# Reading a minibinder's interface with PhoE

The target is the broad specificity phosphatase PhoE from Pseudonocardiaceae.

Target sequence: MRLHLLAHAATTASRHARFPADEPLDDGGRRAASALAGVLAPPELLWCGPTRRCRETAELALPGRPVDGDAPAEPDPGAWVGRAPDDLAVEDPATLQAWLTDPDAAPPRGESLGALLGRVGAWMDALPRTDRAVVLAVVDPPVVRAAVAHALGAGPPGAWRVDVAPLSRCVLTGGDGRWNLRLG

Starting binder: SEADRREARRIQRYLISEGILRPVDIDISVGGKRLSMFKLTDKPPTPEQRRLIQRLLEARRRVIAE

This is the structural model for those sequences.
């Protein structure tokens, strides 16, 4: 299996470092996603996360290509929807510190990093090894971070060390619970 | 802007030296840019320091939006 993870294009929330609601792509994000049309090698399977930003990215980058399956959702931001981490660092420093350092801590009514890692890892490990299956999954940046951390056995601290820009692409090869990060 | 980056760094260093802020050991990535994180401590800020916290947040918002 060759799994390509494509981070969605920019939204207002990603540009302003806010926990997202279901914002659409912004104008720059739509232009950047559209620029991938005809450039991306067509995948055998196209999977897409559930958010409007993921769906818009997939449609613009691979116009007219039907989605073949679901990719994992972003972590639920809970009460932190629309909030910036900087504002939380001032308004609720103890809860922010816990979330940053304890994988079981979550935003109020939200999902922890540990839970995200668990469900993304399970999703990856359920994927069969095949010689020629090329999948493109359009996902949110936290899903890319969780997938890389899972593939490398790096755990929650490792997930924080993965930078994911809009429209970045990550390639993982393997399946059946055994993954390699492919660079270059 | 470069001016916003310099202002944010200046204010952040000052508030850390006064014990009002503490750096957090984890950065987050925003729009392909890595942000160093901070948090308030338990030390109550003076009114002037509260104003500086707001200026810091405003400068960082402008840097992030670039």
């Amino acid at each position: 299996m060759r799994l390509h993870l494509l981070a969605h294009a920019a939204t207002t929330a990603s540009r302003h470092a806010r926990f997202p609601a279901d914002e659409p792509l912004d104008d720059g994000g739509r232009r950047a996603a559209s620029a991938l049309a005809g450039v991306l090698a067509p995948p055998e399977l196209l999977w897409c996360g559930p958010t409007r930003r993921c769906r818009e990215t997939a449609e613009l980058a691979l116009p007219g290509r039907p989605v073949d399956g679901d990719a994992p959702a972003e972590p639920d931001p809970g009460a932190w929807v629309g909030r910036a981490p900087d504002d939380l660092a001032v308004e609720d420093p103890a809860t922010l510190q816990a979330w940053l350092t304890d994988p079981d801590a979550a935003p109020p009514r939200g999902e922890s990093l540990g839970a995200l890692l668990g469900r993304v890892g399970a999703w990856m490990d359920a994927l069969p090894r095949t010689d020629r299956a090329v999948v493109l999954a359009v996902v949110d940046p936290p899903v890319v971070r969780a997938a890389v951390a899972h593939a490398l056995g790096a755990g929650p601290p490792g997930a924080w060390r993965v930078d994911v820009a809009p429209l970045s692409r990550c390639v993982l090869t393997g399946g059946d619970g055994r993954w390699n990060l492919r660079l270059g | 802007s470069e001016a916003d980056r310099r202002e944010a760094r200046r204010i952040q260093r000052y508030l850390i030296s006064e014990g009002i802020l503490r750096p957090v050991d984890i950065d987050i990535s925003v729009g392909g840019k890595r942000l160093s994180m901070f948090k308030l401590t338990d030390k109550p800020p003076t009114p002037e320091q509260r104003r500086l916290i707001q200026r810091l947040l405003e400068a960082r918002r402008r840097v992030i939006a670039e």

Every structure and outcome here is computed by a model, not measured in an assay.

## Round 1

How would a binder carrying Ile28Gln + Ala65Lys fare against the starting design?

Prediction: far worse.

The binder's Ile28 sits on its second strand, against the target's Pro85 and Trp160, while Ala65, near the binder's end, only grazes the target. The variant cannot be placed reliably. A polar amide on that nonpolar patch is the likelier culprit, though neither change is tested alone.

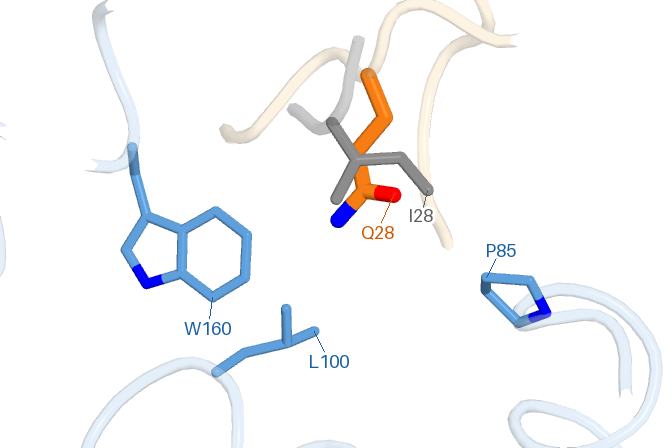
Ile28Gln overlaid on the earlier pose, with the old side chain gray, the new one orange, and target Pro85, Leu100 and Trp160 blue. These views use one predicted model apiece and draw its polar contacts as dashes; the text counts only contacts that most of the models share.

## Round 2

Would I regret ordering Ile26Val + Leu40Pro + Arg61Val?

Prediction: probably, as binding looks much worse.

In the starting design, binder Ile26 touches target Leu100, Thr101 and Trp160, and binder Arg61 forms a salt bridge with target Asp87. Binder Leu40, on the fourth strand, shares a backbone hydrogen bond with target Ala89. No dependable pose emerges, perhaps because proline, which lacks an amide hydrogen, disrupts that pairing.

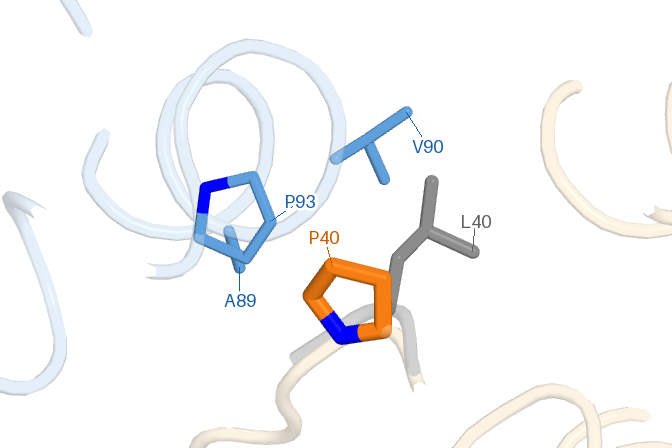
Leu40Pro overlaid on the earlier pose, beside target Ala89, Val90 and Pro93.

## Round 3

Does Val30Met + Lys39Ser tighten or loosen binding?

Prediction: it tightens it greatly, making this the working design.

On the binder's second strand, Val30 reaches only target Ala17. The longer, flexible methionine also reaches Arg18, Phe19 and Pro85, plausibly filling unused space. Binder Ser39 largely gives up lysine's contacts with target Pro93 and Gln97. Elsewhere, binder Val24 meets target Gln97, and binder Ser29 gains a hydrogen bond to target Asp163.

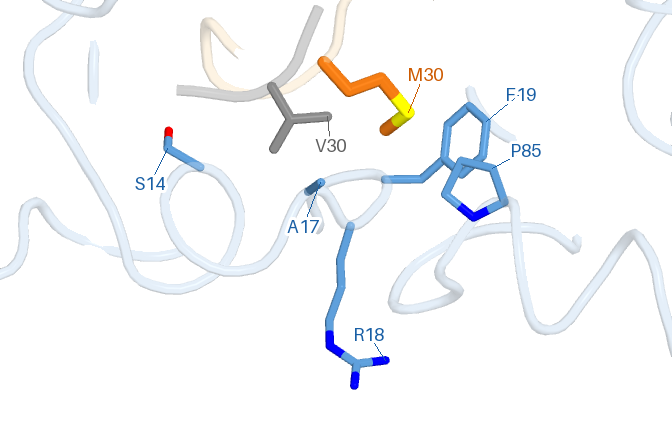
Val30Met with target Ser14, Ala17, Arg18, Phe19 and Pro85.

## Round 4

Is Phe38Leu + Leu40Asp deleterious to binding?

Prediction: yes, severely.

These fourth-strand binder residues cover a target helix, Phe38 lying against its Asp86 and Ala89, and Leu40 against its Val90 and Pro93. The variant has no trustworthy placement, but losing an aromatic face and putting a carboxylate beside nonpolar residues could both be costly.

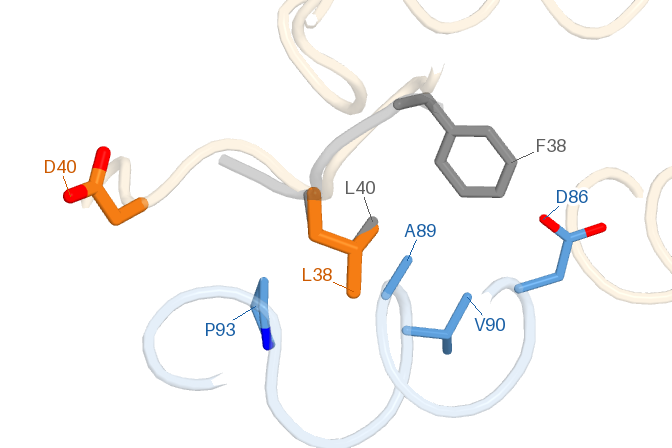
Phe38Leu + Leu40Asp overlaid on the earlier pose, with target Asp86, Ala89, Val90 and Pro93.

## Round 5

How does Asp27Tyr + Ala65Met change binding?

Prediction: it erodes binding.

Binder loop position 27 only brushes target Trp160 with either side chain. Binder Met65 rests against target His16, which alanine scarcely reaches. These contacts do not explain the decline.

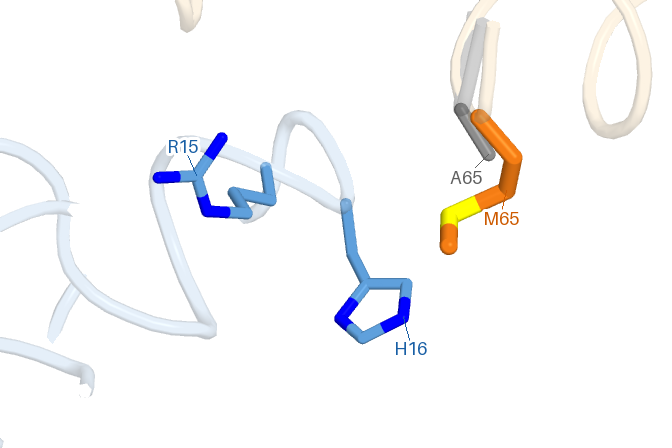
Ala65Met beside target Arg15 and His16.

## Round 6

How does Ile26Pro + Leu40Lys rate as a modification?

Prediction: most likely beneficial, and both changes carry forward.

In the binder's loop, Pro26 keeps target Leu100 and trades Thr101 for Trp160; its ring may also steady the loop. Binder Lys40 loses target Pro93, keeps Val90 and regains the backbone hydrogen bond with Ala89. Lysine's long hydrocarbon stem can plausibly stand in for leucine. Binder Ser39 also settles against target Pro93.

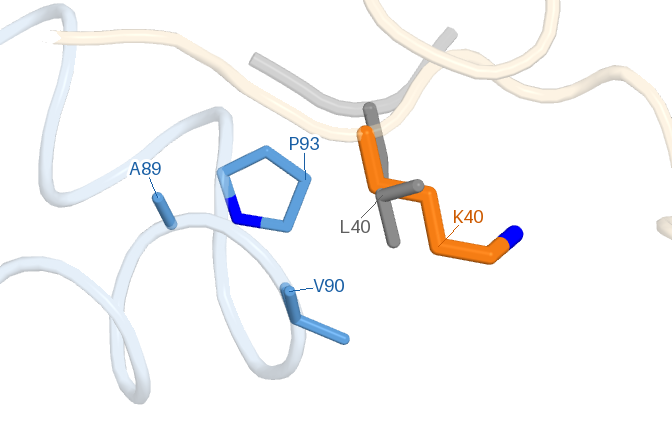
Leu40Lys with target Ala89, Val90 and Pro93.

## Round 7

How would Pro26Ile + Ile28Leu fare against the working design?

Prediction: likely on par, so neither change is kept.

Binder position 26 touches target Leu100 and Trp160 either way. Binder Leu28 retains target Pro85 and Trp160 while exchanging Leu100 for Trp99. The binder's Arg34 and Ser39 lose contacts, but preserving the hydrophobic cover seems to be enough.

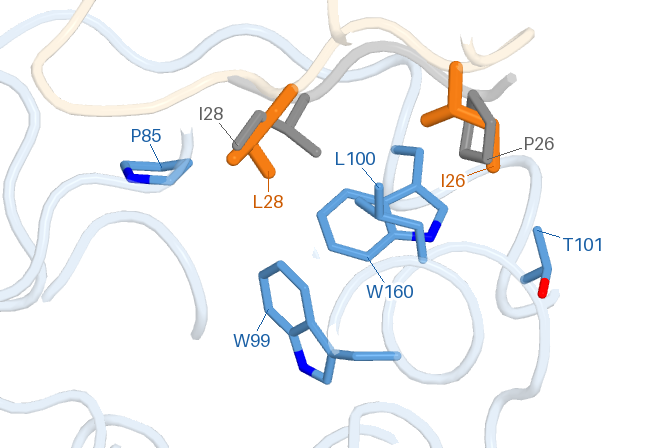
Pro26Ile + Ile28Leu with target Pro85, Trp99, Leu100, Thr101 and Trp160.

## Round 8

Would I regret ordering Pro26Tyr + Met30Thr + Leu35Tyr?

Prediction: probably, as binding gets worse.

Binder Thr30 keeps target Ala17 and hydrogen-bonds to the Ser14 backbone, but gives up Arg18, Phe19 and Pro85. That shorter reach may explain the decline. However, binder positions 26 and 28 also lose target Trp160, binder Ser29 loses contacts, and Tyr35 finds no lasting partner where leucine grazed target Ala17.

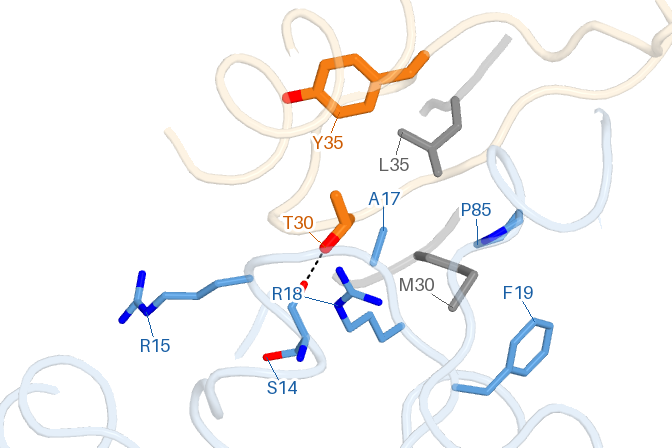
Met30Thr + Leu35Tyr with target Ser14, Arg15, Ala17, Arg18, Phe19 and Pro85.

## Round 9

With Arg34Glu + Met37Val, is binding tightened or loosened?

Prediction: sharply loosened.

Binder Arg34, on the third strand, forms a salt bridge with target Asp163 and a hydrogen bond to the Trp160 backbone. Binder Met37 lies against target Pro85 and Leu100. Without a reliable pose the cause is uncertain: glutamate may repel Asp163, and valine may be too short to replace methionine.

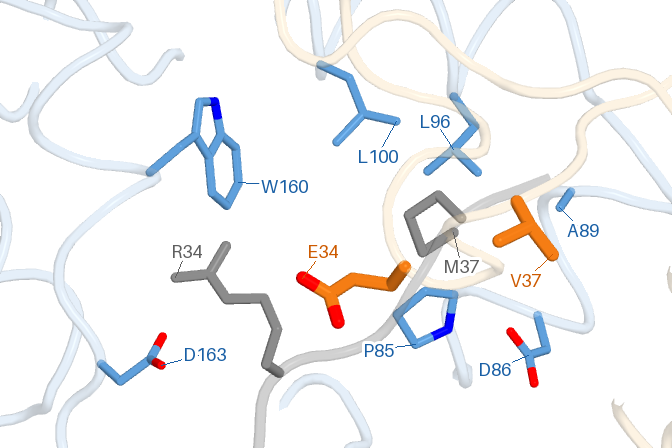
Arg34Glu + Met37Val overlaid on the earlier pose, near target Pro85, Leu100, Trp160 and Asp163.

## Round 10

Is Arg22Pro + Asp27Pro + Lys40Ile deleterious to binding?

Prediction: yes, strongly.

Binder Arg22 and Asp27 hardly engage the target, whereas Lys40 holds target Ala89 and Val90. The variant finds no convincing position. Prolines in the first strand and nearby loop may distort the binder itself, though isoleucine could share the blame.

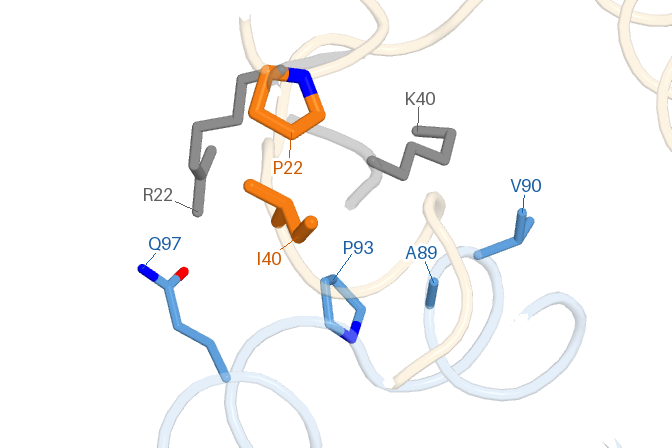
Arg22Pro + Lys40Ile overlaid on the earlier pose, with target Ala89, Val90, Pro93 and Gln97.

## Round 11

What does Pro26Arg + Ser39Leu + Lys40Leu do to binding?

Prediction: it boosts binding, and this becomes the working design.

Where binder Ser39 touches only target Pro93, leucine spans Ala89, Pro93, Leu96 and Gln97, a mostly nonpolar surface that should suit it. Binder Arg26 keeps target Leu100 and Trp160 and adds a hydrogen bond to the Leu100 backbone. Position 40's contacts are unchanged, suggesting that the gain comes from one or both of the other changes.

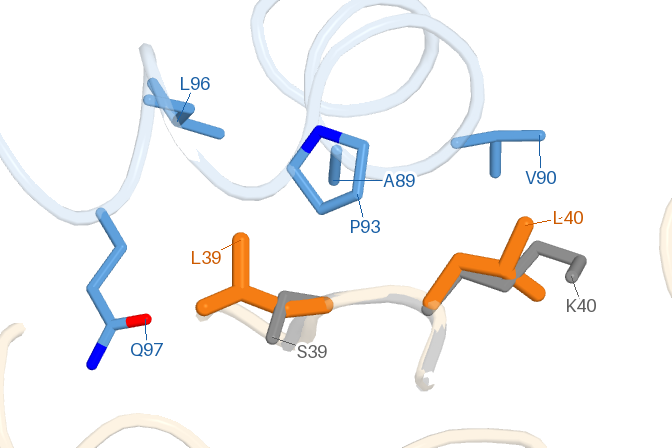
Ser39Leu + Lys40Leu with target Ala89, Val90, Pro93, Leu96 and Gln97.

## Round 12

How does Arg34Met + Ala65Gly rate?

Prediction: most likely neutral, so the working design stands.

Binder Met34 rests against target Asp163, giving up arginine's salt bridge and hydrogen bond. A new hydrogen bond from binder Ser29 to the target's Val164 backbone may compensate. Binder position 65 stays at the fringe.

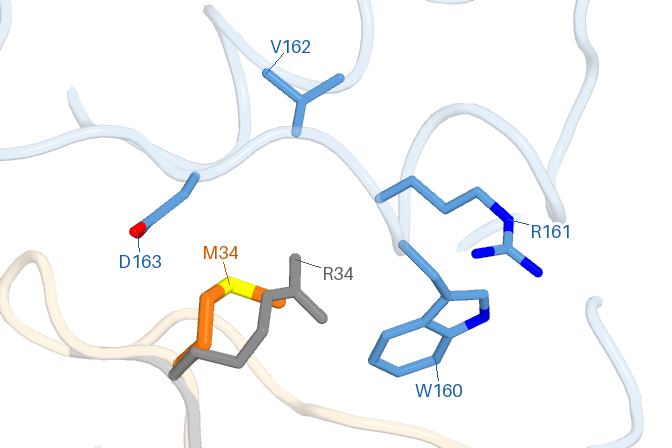
Arg34Met with target Trp160, Arg161, Val162 and Asp163.

## Round 13

How would Arg34Leu + Ile53Leu compare with the working design?

Prediction: about level, and neither change is kept.

Binder Leu34 also leans on target Asp163, again suggesting that the salt bridge is dispensable. On the binder's second helix, position 53 touches target Val90 with either side chain. Binder Ser29, Lys33 and Leu35 pick up contacts without a net benefit.

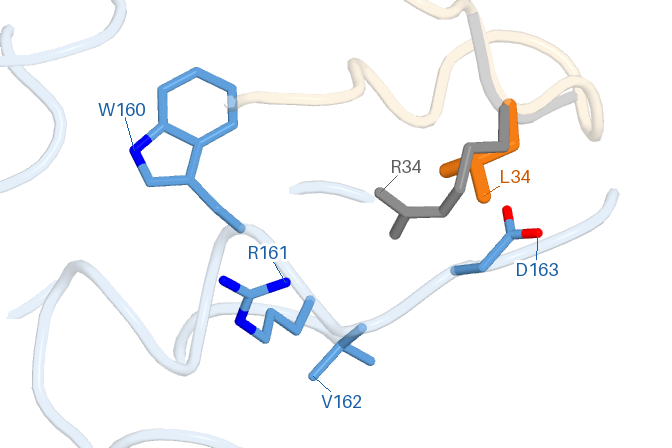
Arg34Leu with target Trp160, Arg161, Val162 and Asp163.

## Round 14

Would I regret ordering Met30Val + Arg61Lys?

Prediction: probably, as binding weakens.

Binder Val30 retreats to target Ala17 alone, and binder Lys33 loses its hydrogen bond to the target's Arg15 backbone. Binder Lys61 keeps the salt bridge with target Asp87 and avoids the like charge of Arg18, so losing methionine seems the likelier cause.

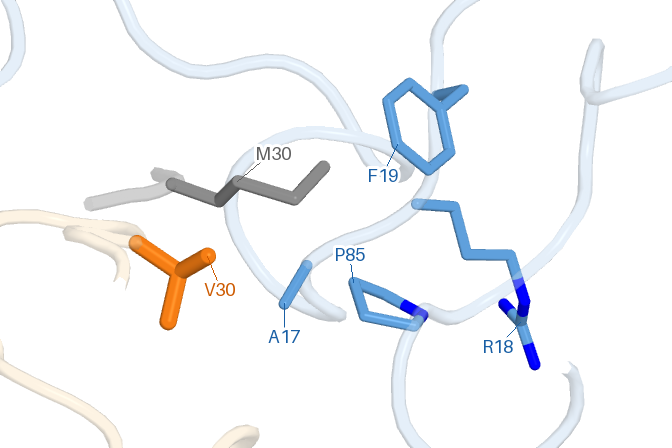
Met30Val with target Ala17, Arg18, Phe19 and Pro85.

## Round 15

Does Ser29Asp + Leu40Ala tighten or loosen binding?

Prediction: seemingly neither, so the working design stays.

Binder Asp29 gains a salt bridge with target Arg145 and a hydrogen bond to the Val164 backbone. It also replaces serine's hydrogen bond to target Asp163 with a like-charge encounter, which may cancel the benefit. Binder Ala40 keeps the backbone bond with target Ala89 and touches Val90 and Pro93, so bulk appears unnecessary here.

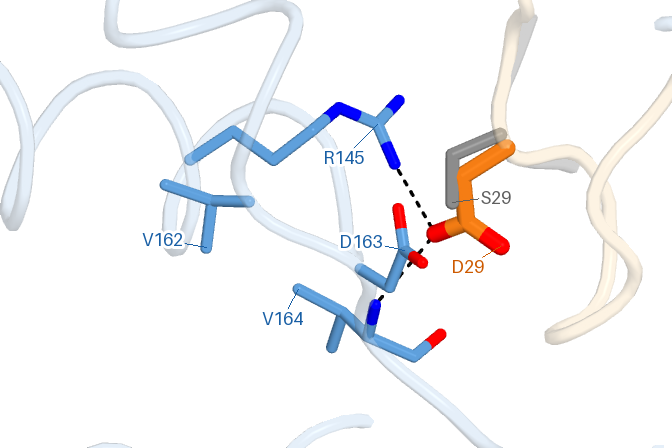
Ser29Asp with target Arg145, Val162, Asp163 and Val164.

## What PhoE wants from a binder

The best design overall comes from round 11. It differs from the start by Ile26Arg + Val30Met + Lys39Leu and is predicted to bind far better, with a confidently modelled interface.

Final binder: SEADRREARRIQRYLISEGILRPVDRDISMGGKRLSMFLLTDKPPTPEQRRLIQRLLEARRRVIAE

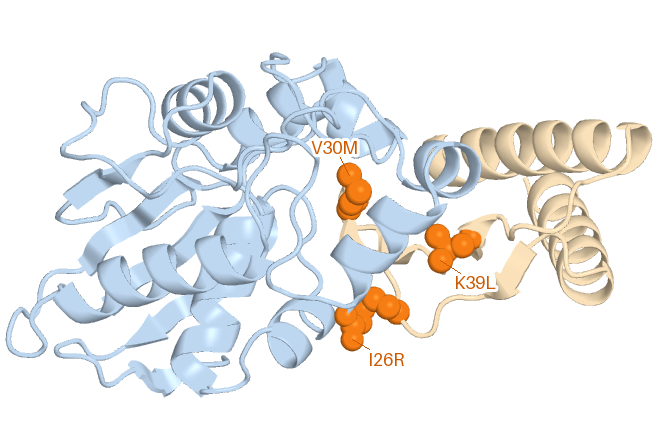
The final complex, with the target pale blue, the binder pale orange and side chains that differ from the start as orange spheres.

The predictions favor hydrophobic reach from the binder's strands, although every variant combines changes and none isolates a single residue. Methionine at 30 spans target Ala17 to Phe19 and Pro85, and leucine at 39 covers the patch around target Pro93. Isoleucine or leucine at 28 suits target Pro85 and Trp160. At 26, arginine offers both packing and a hydrogen bond at target Leu100.

Binder position 40 accepts leucine, lysine or alanine, each able to keep the backbone bond to target Ala89, and position 34 accepts arginine, methionine or leucine. The best design also retains Met37, Phe38 and the salt bridges from its Arg60 and Arg61 to target Asp86 and Asp87.

The predictions disfavor variants with shorter side chains at binder positions 30, 37 or 38, glutamine at 28, acidic residues at 34 or 40, or proline at 22, 27 or 40.